Q: The target is the abasic site processing protein from Gammaproteobacteria.

Target sequence: MCGRLNIMGDPLMQWINDYFGMSFNADTNTDLRPTQQVATISRMDESLSQLDLAWGIKPAWSKKLIINAQAETAASKKTFKNAFAMHRCLVPCTGWYEWKDEGGVRKQQYSFTHAEGHPFLMAGIWFTGDDTSQLVTLTTHPNQKCLEIHKRMPVFILPSDADTWFSSPSELVQPLMTAIDSELIQIERC

Starting binder sequence: DIYGLSEEKFKRVVAKFFGFDPENIDELYEQFVKFAKKMGESPAEFFELFIQNEEDLEEVKRLAQ

Predicted structure:
């Protein structure tokens, strides 16, 4: 489950502002979790803007959440297909975490960051809510390096593919729904 | 497999997995079914979306036994 993010606000904001030419604001949160607000980039009225979303679909009758959708089926699954077609977003993040059971008292934490030192752009879809709209992030089969730690990984959109991600029909974004190359990811055992 | 359960067994799994109050199981199950229908899913298809990690999967397996 891809459900813990690292947001180093200042360097991340600066990179996003420079690359996309937009005002983007994110507080530092090195342990961002489901239910919390997540700063995202969405396309509104032909321009990029910030959309702050609560991470996860959490019905009032449920203690459980839907925080991820599998990218392999998101375009066709009834719950996700309309949001995948019309409400795509990007989550800028410094990195993410996974925990692996290696036989100790506690699971071993691993930290994942971009090997080139800039943010990832995690693919998400969003849903209209009464008080706040909700984010569901997309997952895919991991690359060879990430497979050593976990059986799923986030879908990351390369900055050069962002326009395609926002502007293309669902069928044409499907090639983007794969793992980025292992060489782009730095893993640290914590 | 949740798809192979009787409706009675499935309702019990749903109630336990989501932690429904025993005094309100029928009402809360009906809310779950209505939510699934609103999303265009069968109840089983919708329930499966909440299985987000290995711990959830193992819990569902135990409840379905």
């Amino acid at each position: 489950m891809c459900g813990r993010l690292n947001i180093m606000g200042d360097p991340l904001m600066q990179w996003i502002n420079d690359y996309f030419g937009m005002s983007f604001n994110a507080d530092t949160n090195t342990d961002l979790r489901p239910t919390q607000q997540v700063a995202t980039i969405s396309r509104m009225d032909e321009s990029l803007s910030q959309l702050d979303l609560a991470w996860g679909i959490k019905p009032a009758w449920s203690k459980k959440l839907i925080i991820n959708a599998q990218a392999e089926t998101a375009a066709s699954k009834k719950t996700f297909k309309n949001a995948f077609a019309m409400h795509r977003c990007l989550v800028p993040c410094t990195g993410w975490y996974e925990w692996k059971d290696e036989g100790g008292v506690r699971k071993q934490q691993y930290s994942f960051t971009h090997a080139e030192g800039h943010p990832f752009l995690m693919a998400g879809i969003w849903f209209t809510g009464d008080d706040t709209s909700q984010l569901v992030t997309l997952t895919t089969h991991p690359n060879q390096k990430c497979l050593e730690i976990h059986k799923r990984m986030p879908v990351f959109i390369l900055p050069s593919d962002a326009d395609t991600w926002f502007s293309s029909p669902s069928e044409l974004v499907q090639p983007l729904m794969t793992a980025i190359d292992s060489e782009l990811i730095q893993i640290e055992r914590c | 497999d949740i798809y192979g359960l009787s409706e009675e067994k499935f309702k019990r799994v749903v109630a336990k997995f989501f932690g429904f109050d025993p005094e309100n199981i029928d009402e809360l199950y009906e809310q779950f079914v209505k939510f699934a229908k609103k999303m265009g899913e069968s109840p089983a298809e919708f329930f499966e979306l909440f299985i987000q990690n290995e711990e959830d999967l193992e819990e569902v397996k135990r409840l379905a036994q």

A: All the structures and binding outcomes here come from computation rather than measurement.

Q: How does the first candidate fare, with F18W and E41D in the binder?

A: It ranks far worse than the start, which remains the current lead. In helix 1, F18 lies against the target's W61, S62 and K64. Tryptophan adds a hydrogen bond to S62 but loses K64. In a binder loop, the shorter D41 keeps glutamate's hydrogen bonds to the target's T79. Packing also shifts elsewhere, and neither mutation can be blamed alone.

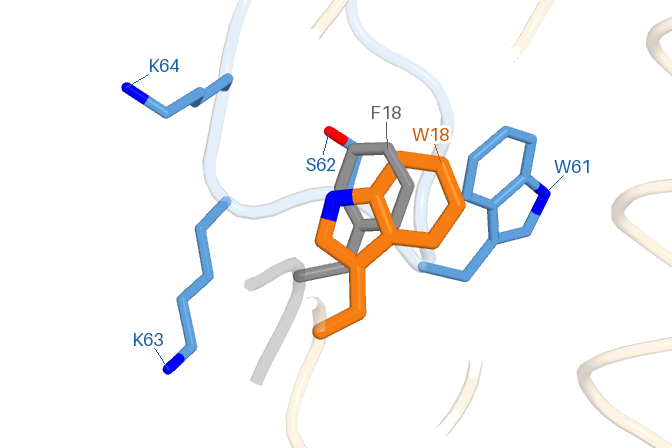
F18W beside the target's W61, S62, K63 and K64, with the old side chain gray, the new one orange and target residues blue. The close-ups each come from a single predicted structure, whose polar contacts are dashed; the discussion ignores those that don't recur across predictions.

Q: What about Q52L with E55L?

A: The calculation strongly disfavors the pair. The binder's loop residue Q52 touches the target's I66 and hydrogen-bonds to the backbone of I67 and N68, while E55 in helix 4 forms a salt bridge with the target's K107. Leucine side chains can supply neither polar interaction: L52 only grazes the target's M1 and Q70, and L55 has no lasting partner.

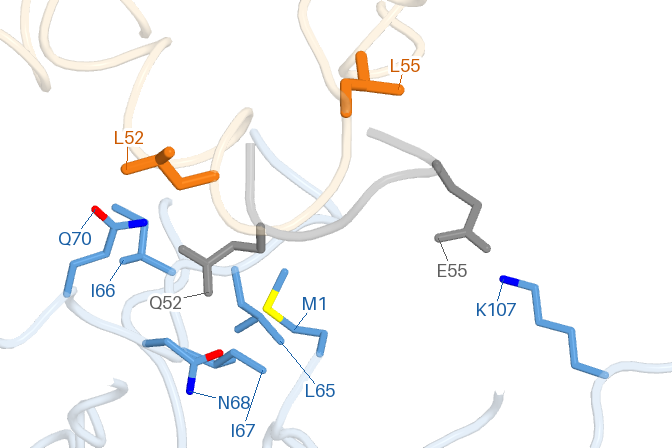
Q52L and E55L with target residues including M1, I67, N68, Q70 and K107.

Q: And Q52L with M39Q?

A: This candidate ranks far lower. It replaces both the helix 2 methionine that rests on the target's T79 and the glutamine that bonds to the target's backbone. The binder cannot be placed reliably, so its new contacts are unknown.

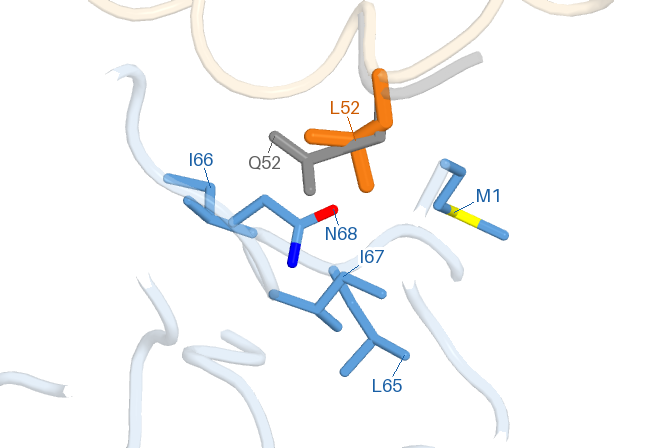
Q52L, laid onto the earlier design's pose, near the target's M1 and L65 through N68.

Q: What does F46Y do in helix 3?

A: It is predicted to be very damaging. Either ring touches the target's W61, but the binder's Q31 loses W61 and its F35 loses the target's P59. The added hydroxyl may disturb neighboring packing, though these small changes hardly explain so large an effect.

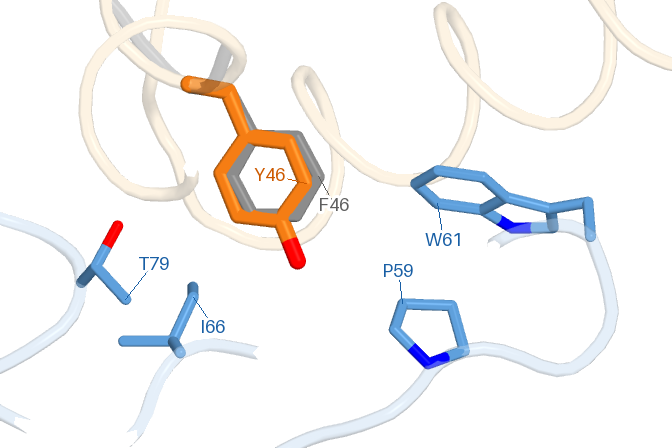
F46Y among the target's P59, W61, I66 and T79.

Q: How do E41L and Q52Y fare together?

A: They are computed to be highly unfavorable. Leucine cannot reproduce the side-chain hydrogen bonds of E41 to the target's T79, and tyrosine puts a bulky ring where Q52 meets the target's backbone. Either could matter, but there is no dependable model of this complex.

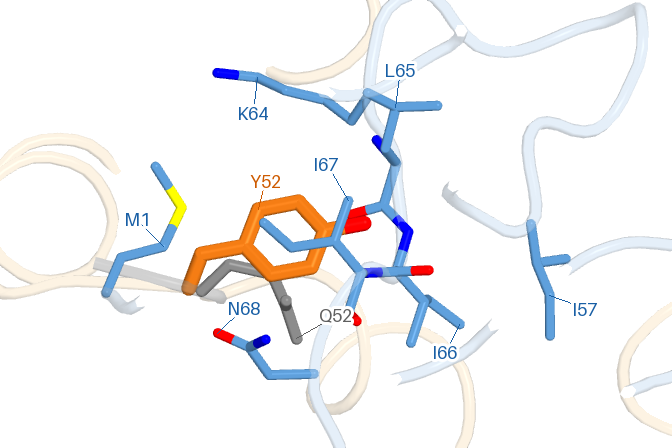
Q52Y, superimposed on the earlier design's pose, with target residues including I66, I67 and N68.

Q: What about E41R alone?

A: It ranks much worse, and its binding arrangement is uncertain. Glutamate can accept hydrogen bonds from the backbone and hydroxyl of the target's T79, which follows K77 and K78. A positively charged hydrogen-bond donor probably suits that stretch poorly.

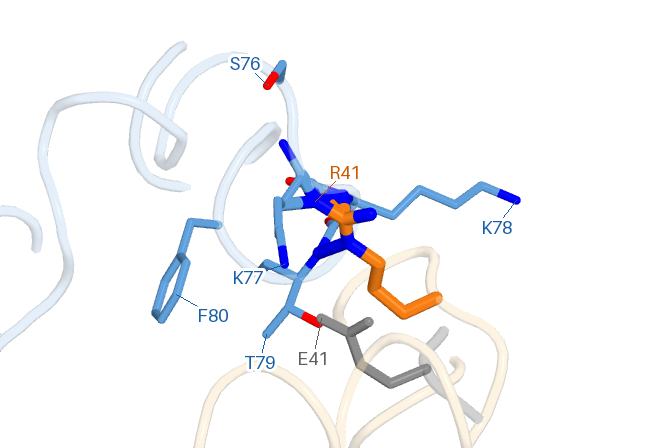
E41R beside the target's S76, K77, K78, T79 and F80.

Q: What happens with Q52W and E55N?

A: The pair is heavily disfavored by the calculation. W52 lies against the target's L65 and I67 and bonds to the L65 backbone, but glutamine's bonds to I67 and N68 disappear. Neutral N55 only brushes the target's K107, and the binder's E59 loses its salt bridge to the target's K64. The new packing apparently cannot repay those losses.

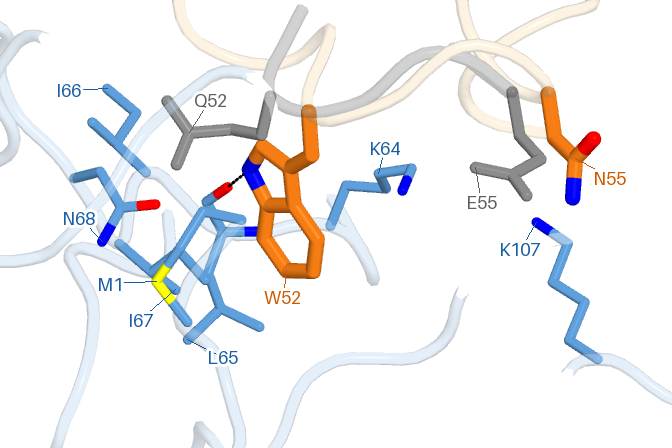
Q52W and E55N with target residues including L65, I67, N68 and K107.

Q: And F18L?

A: It ranks higher and becomes the current lead. Leucine keeps phenylalanine's contacts with the target's W61, S62 and K64, and its backbone gains a hydrogen bond to the backbone of the target's K63. A smaller hydrophobic side chain may let helix 1 settle closer to this loop.

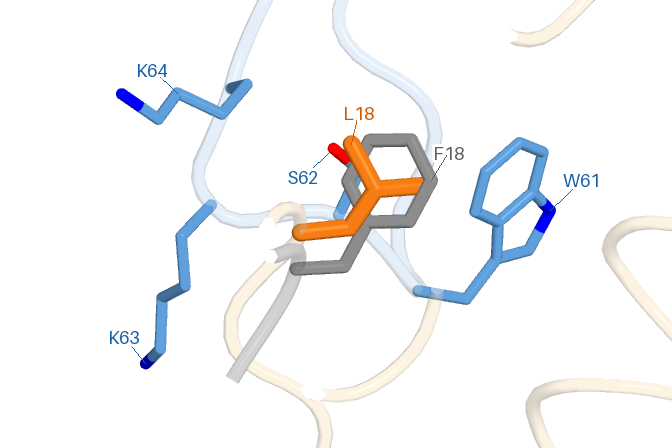
F18L against the target's W61, S62, K63 and K64.

Q: With L18 carried forward, what does K61R do in the binder's helix 4?

A: It is predicted to be tolerated, with essentially no change, and is not kept. Neither lysine nor arginine makes sustained contact with the target here.

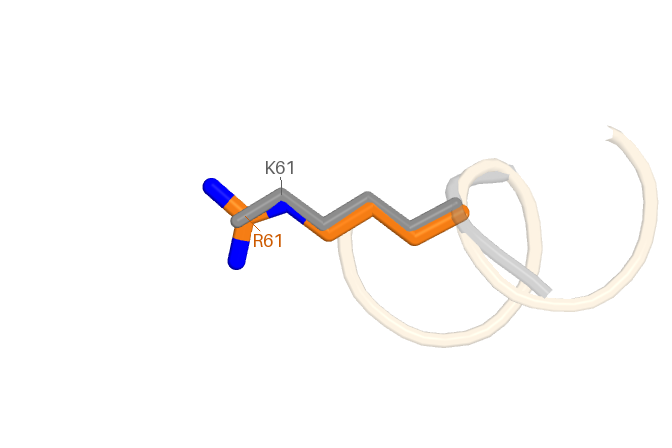
The binder's K61R, with no target residue close enough to draw.

Q: What about M39F with L49N?

A: The calculation favors this candidate, and both mutations join L18 in the current lead. In helix 2, F39 keeps methionine's contact with the target's T79 and also reaches F127. In helix 3, N49 retains leucine's packing against the target's I66, T79 and F80, gives up K77, and adds a hydrogen bond to T79.

The target's K77 now forms a salt bridge with the binder's E41 and a hydrogen bond with the E45 backbone, while the binder's F46 trades the target's W61 for T79. Both the aromatic contact and the polar network could help, so the credit cannot be divided.

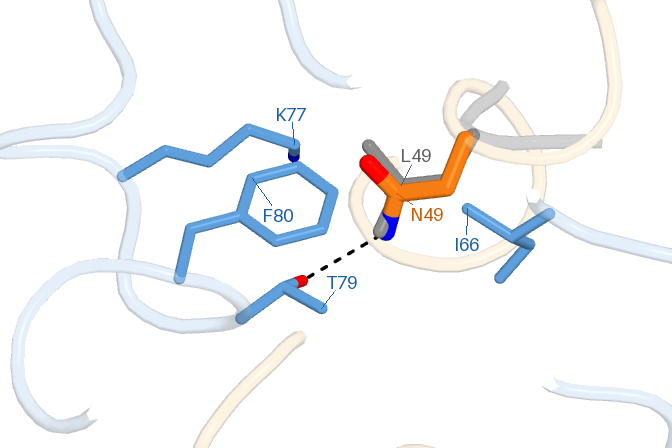
L49N among the target's I66, K77, T79 and F80.

Q: How do K16G and N49A compare with that design?

A: They rank lower. Position 16 in helix 1 has no stable target partner before or after. A49 still touches the target's I66, but loses asparagine's packing against T79 and F80 and its hydrogen bond to T79.

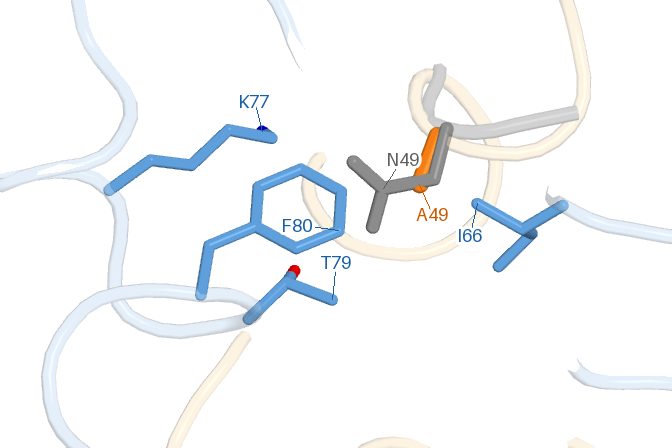
N49A with the target's I66, K77, T79 and F80.

Q: What does F35D do in helix 2?

A: It is computed to be unfavorable. Phenylalanine spans the target's I57, P59 and W61. Aspartate touches only W61, although it forms a hydrogen bond there. A small charged group seems a poor substitute for a ring covering this hydrophobic patch.

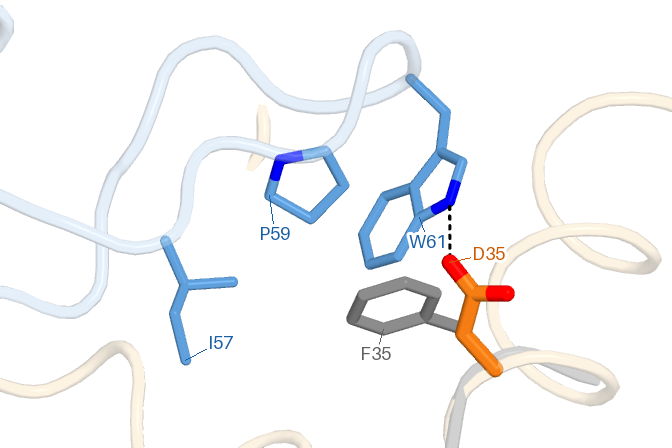
F35D beside the target's I57, P59 and W61.

Q: And E41W with N49L?

A: That combination ranks far worse. W41 keeps a bond to the target's T79 backbone and reaches F127, but loses the K77 salt bridge and the bond to the T79 side chain. L49 preserves asparagine's packing without its hydrogen bond, and the binder's F39 and F46 also lose T79. Erosion of the network around that threonine is a plausible cause, with each mutation's share unresolved.

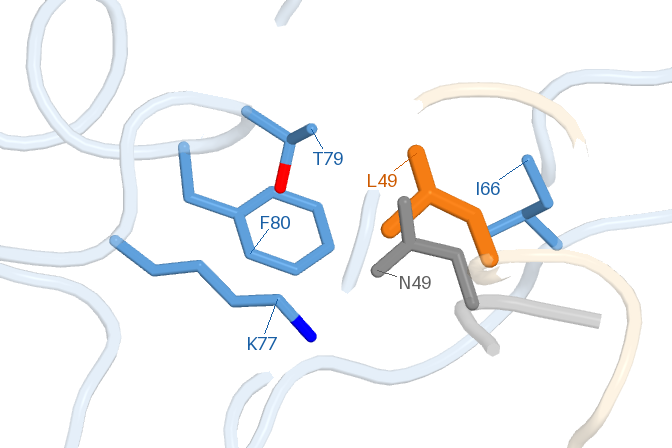
N49L among the target's I66, K77, T79 and F80.

Q: How does F32Y fare in helix 2?

A: It ranks about level with the current lead, so F32 stays. Both rings rest against the target's W61, suggesting that there is room for a hydroxyl here but little use for it.

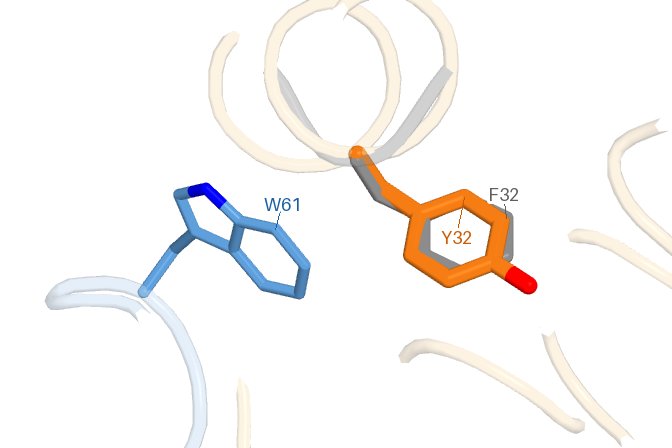
F32Y next to the target's W61.

Q: What about N49A by itself?

A: It is predicted to be damaging. Alanine again holds the target's I66 while losing T79 and F80, and the binder's Q52 regains I66 without making up the difference. This isolates asparagine's advantage over alanine, which could come from its reach, its hydrogen bond or both.

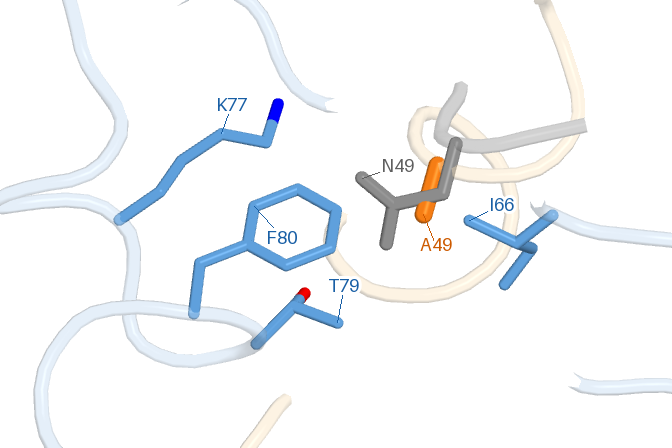
N49A near the target's I66, K77, T79 and F80.

Q: And N49A together with E54D?

A: This pair is disfavored by the calculation. In helix 4, D54 preserves glutamate's salt bridge to the target's K151, while A49 sheds the same contacts as before. New salt bridges from the binder's E45 and E48 to the target's K78 and K77, respectively, appear insufficient to compensate.

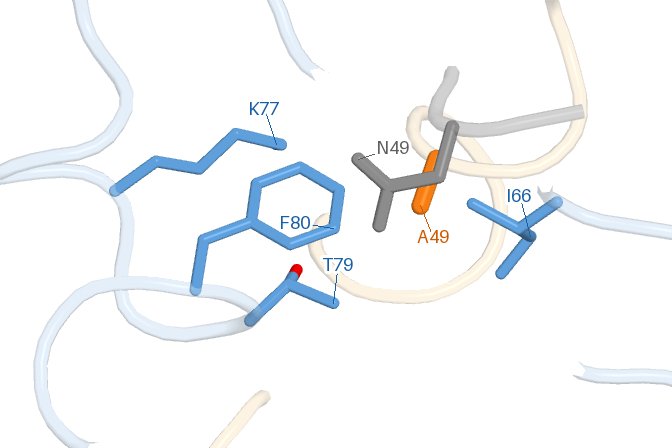
N49A alongside the target's I66, K77, T79 and F80.

Q: What does E58A do in helix 4?

A: It is computed to be roughly neutral and is not adopted. Neither glutamate nor alanine engages the target consistently. The binder's Q52 loses contact with the target's M1 at no evident cost.

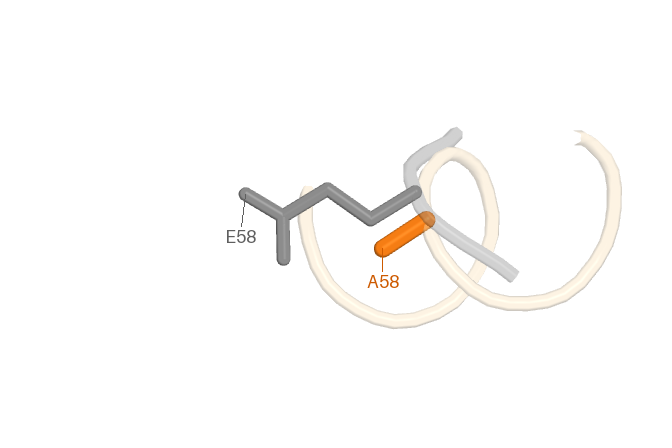
E58A, with no target residue near enough to show.

Q: Which design is best overall?

A: The one carrying F18L, M39F and L49N, which ranks far better than the start and has a confidently predicted interface.

Its sequence is: DIYGLSEEKFKRVVAKFLGFDPENIDELYEQFVKFAKKFGESPAEFFENFIQNEEDLEEVKRLAQ

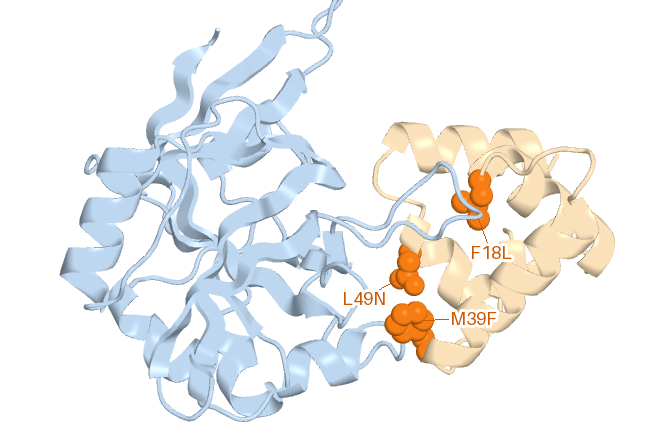
The final complex, with the target pale blue, the binder pale orange and the side chains from F18L, M39F and L49N as orange spheres.

Q: What does this target want from a binder?

A: The predictions favor hydrophobic cover around the target's W61 loop, supplied by binder residues including L18, F32, F35 and F50. Leucine is preferred to phenylalanine at 18, phenylalanine to aspartate at 35, and either phenylalanine or tyrosine serves at 32.

Around the target's T79, they favor packing combined with hydrogen bonds: glutamate at binder position 41, phenylalanine at 46, and F39 paired with N49. The best design also keeps Q52 bonded to the target's I67 and N68 backbone, and acidic E54, E55 and D56 facing the target's K151, K107 and K64, respectively.

The predictions argue against arginine at 41, tyrosine at 46 and alanine at 49. Every candidate with a hydrophobic or aromatic replacement for Q52 also ranks far lower, although each carries a second mutation.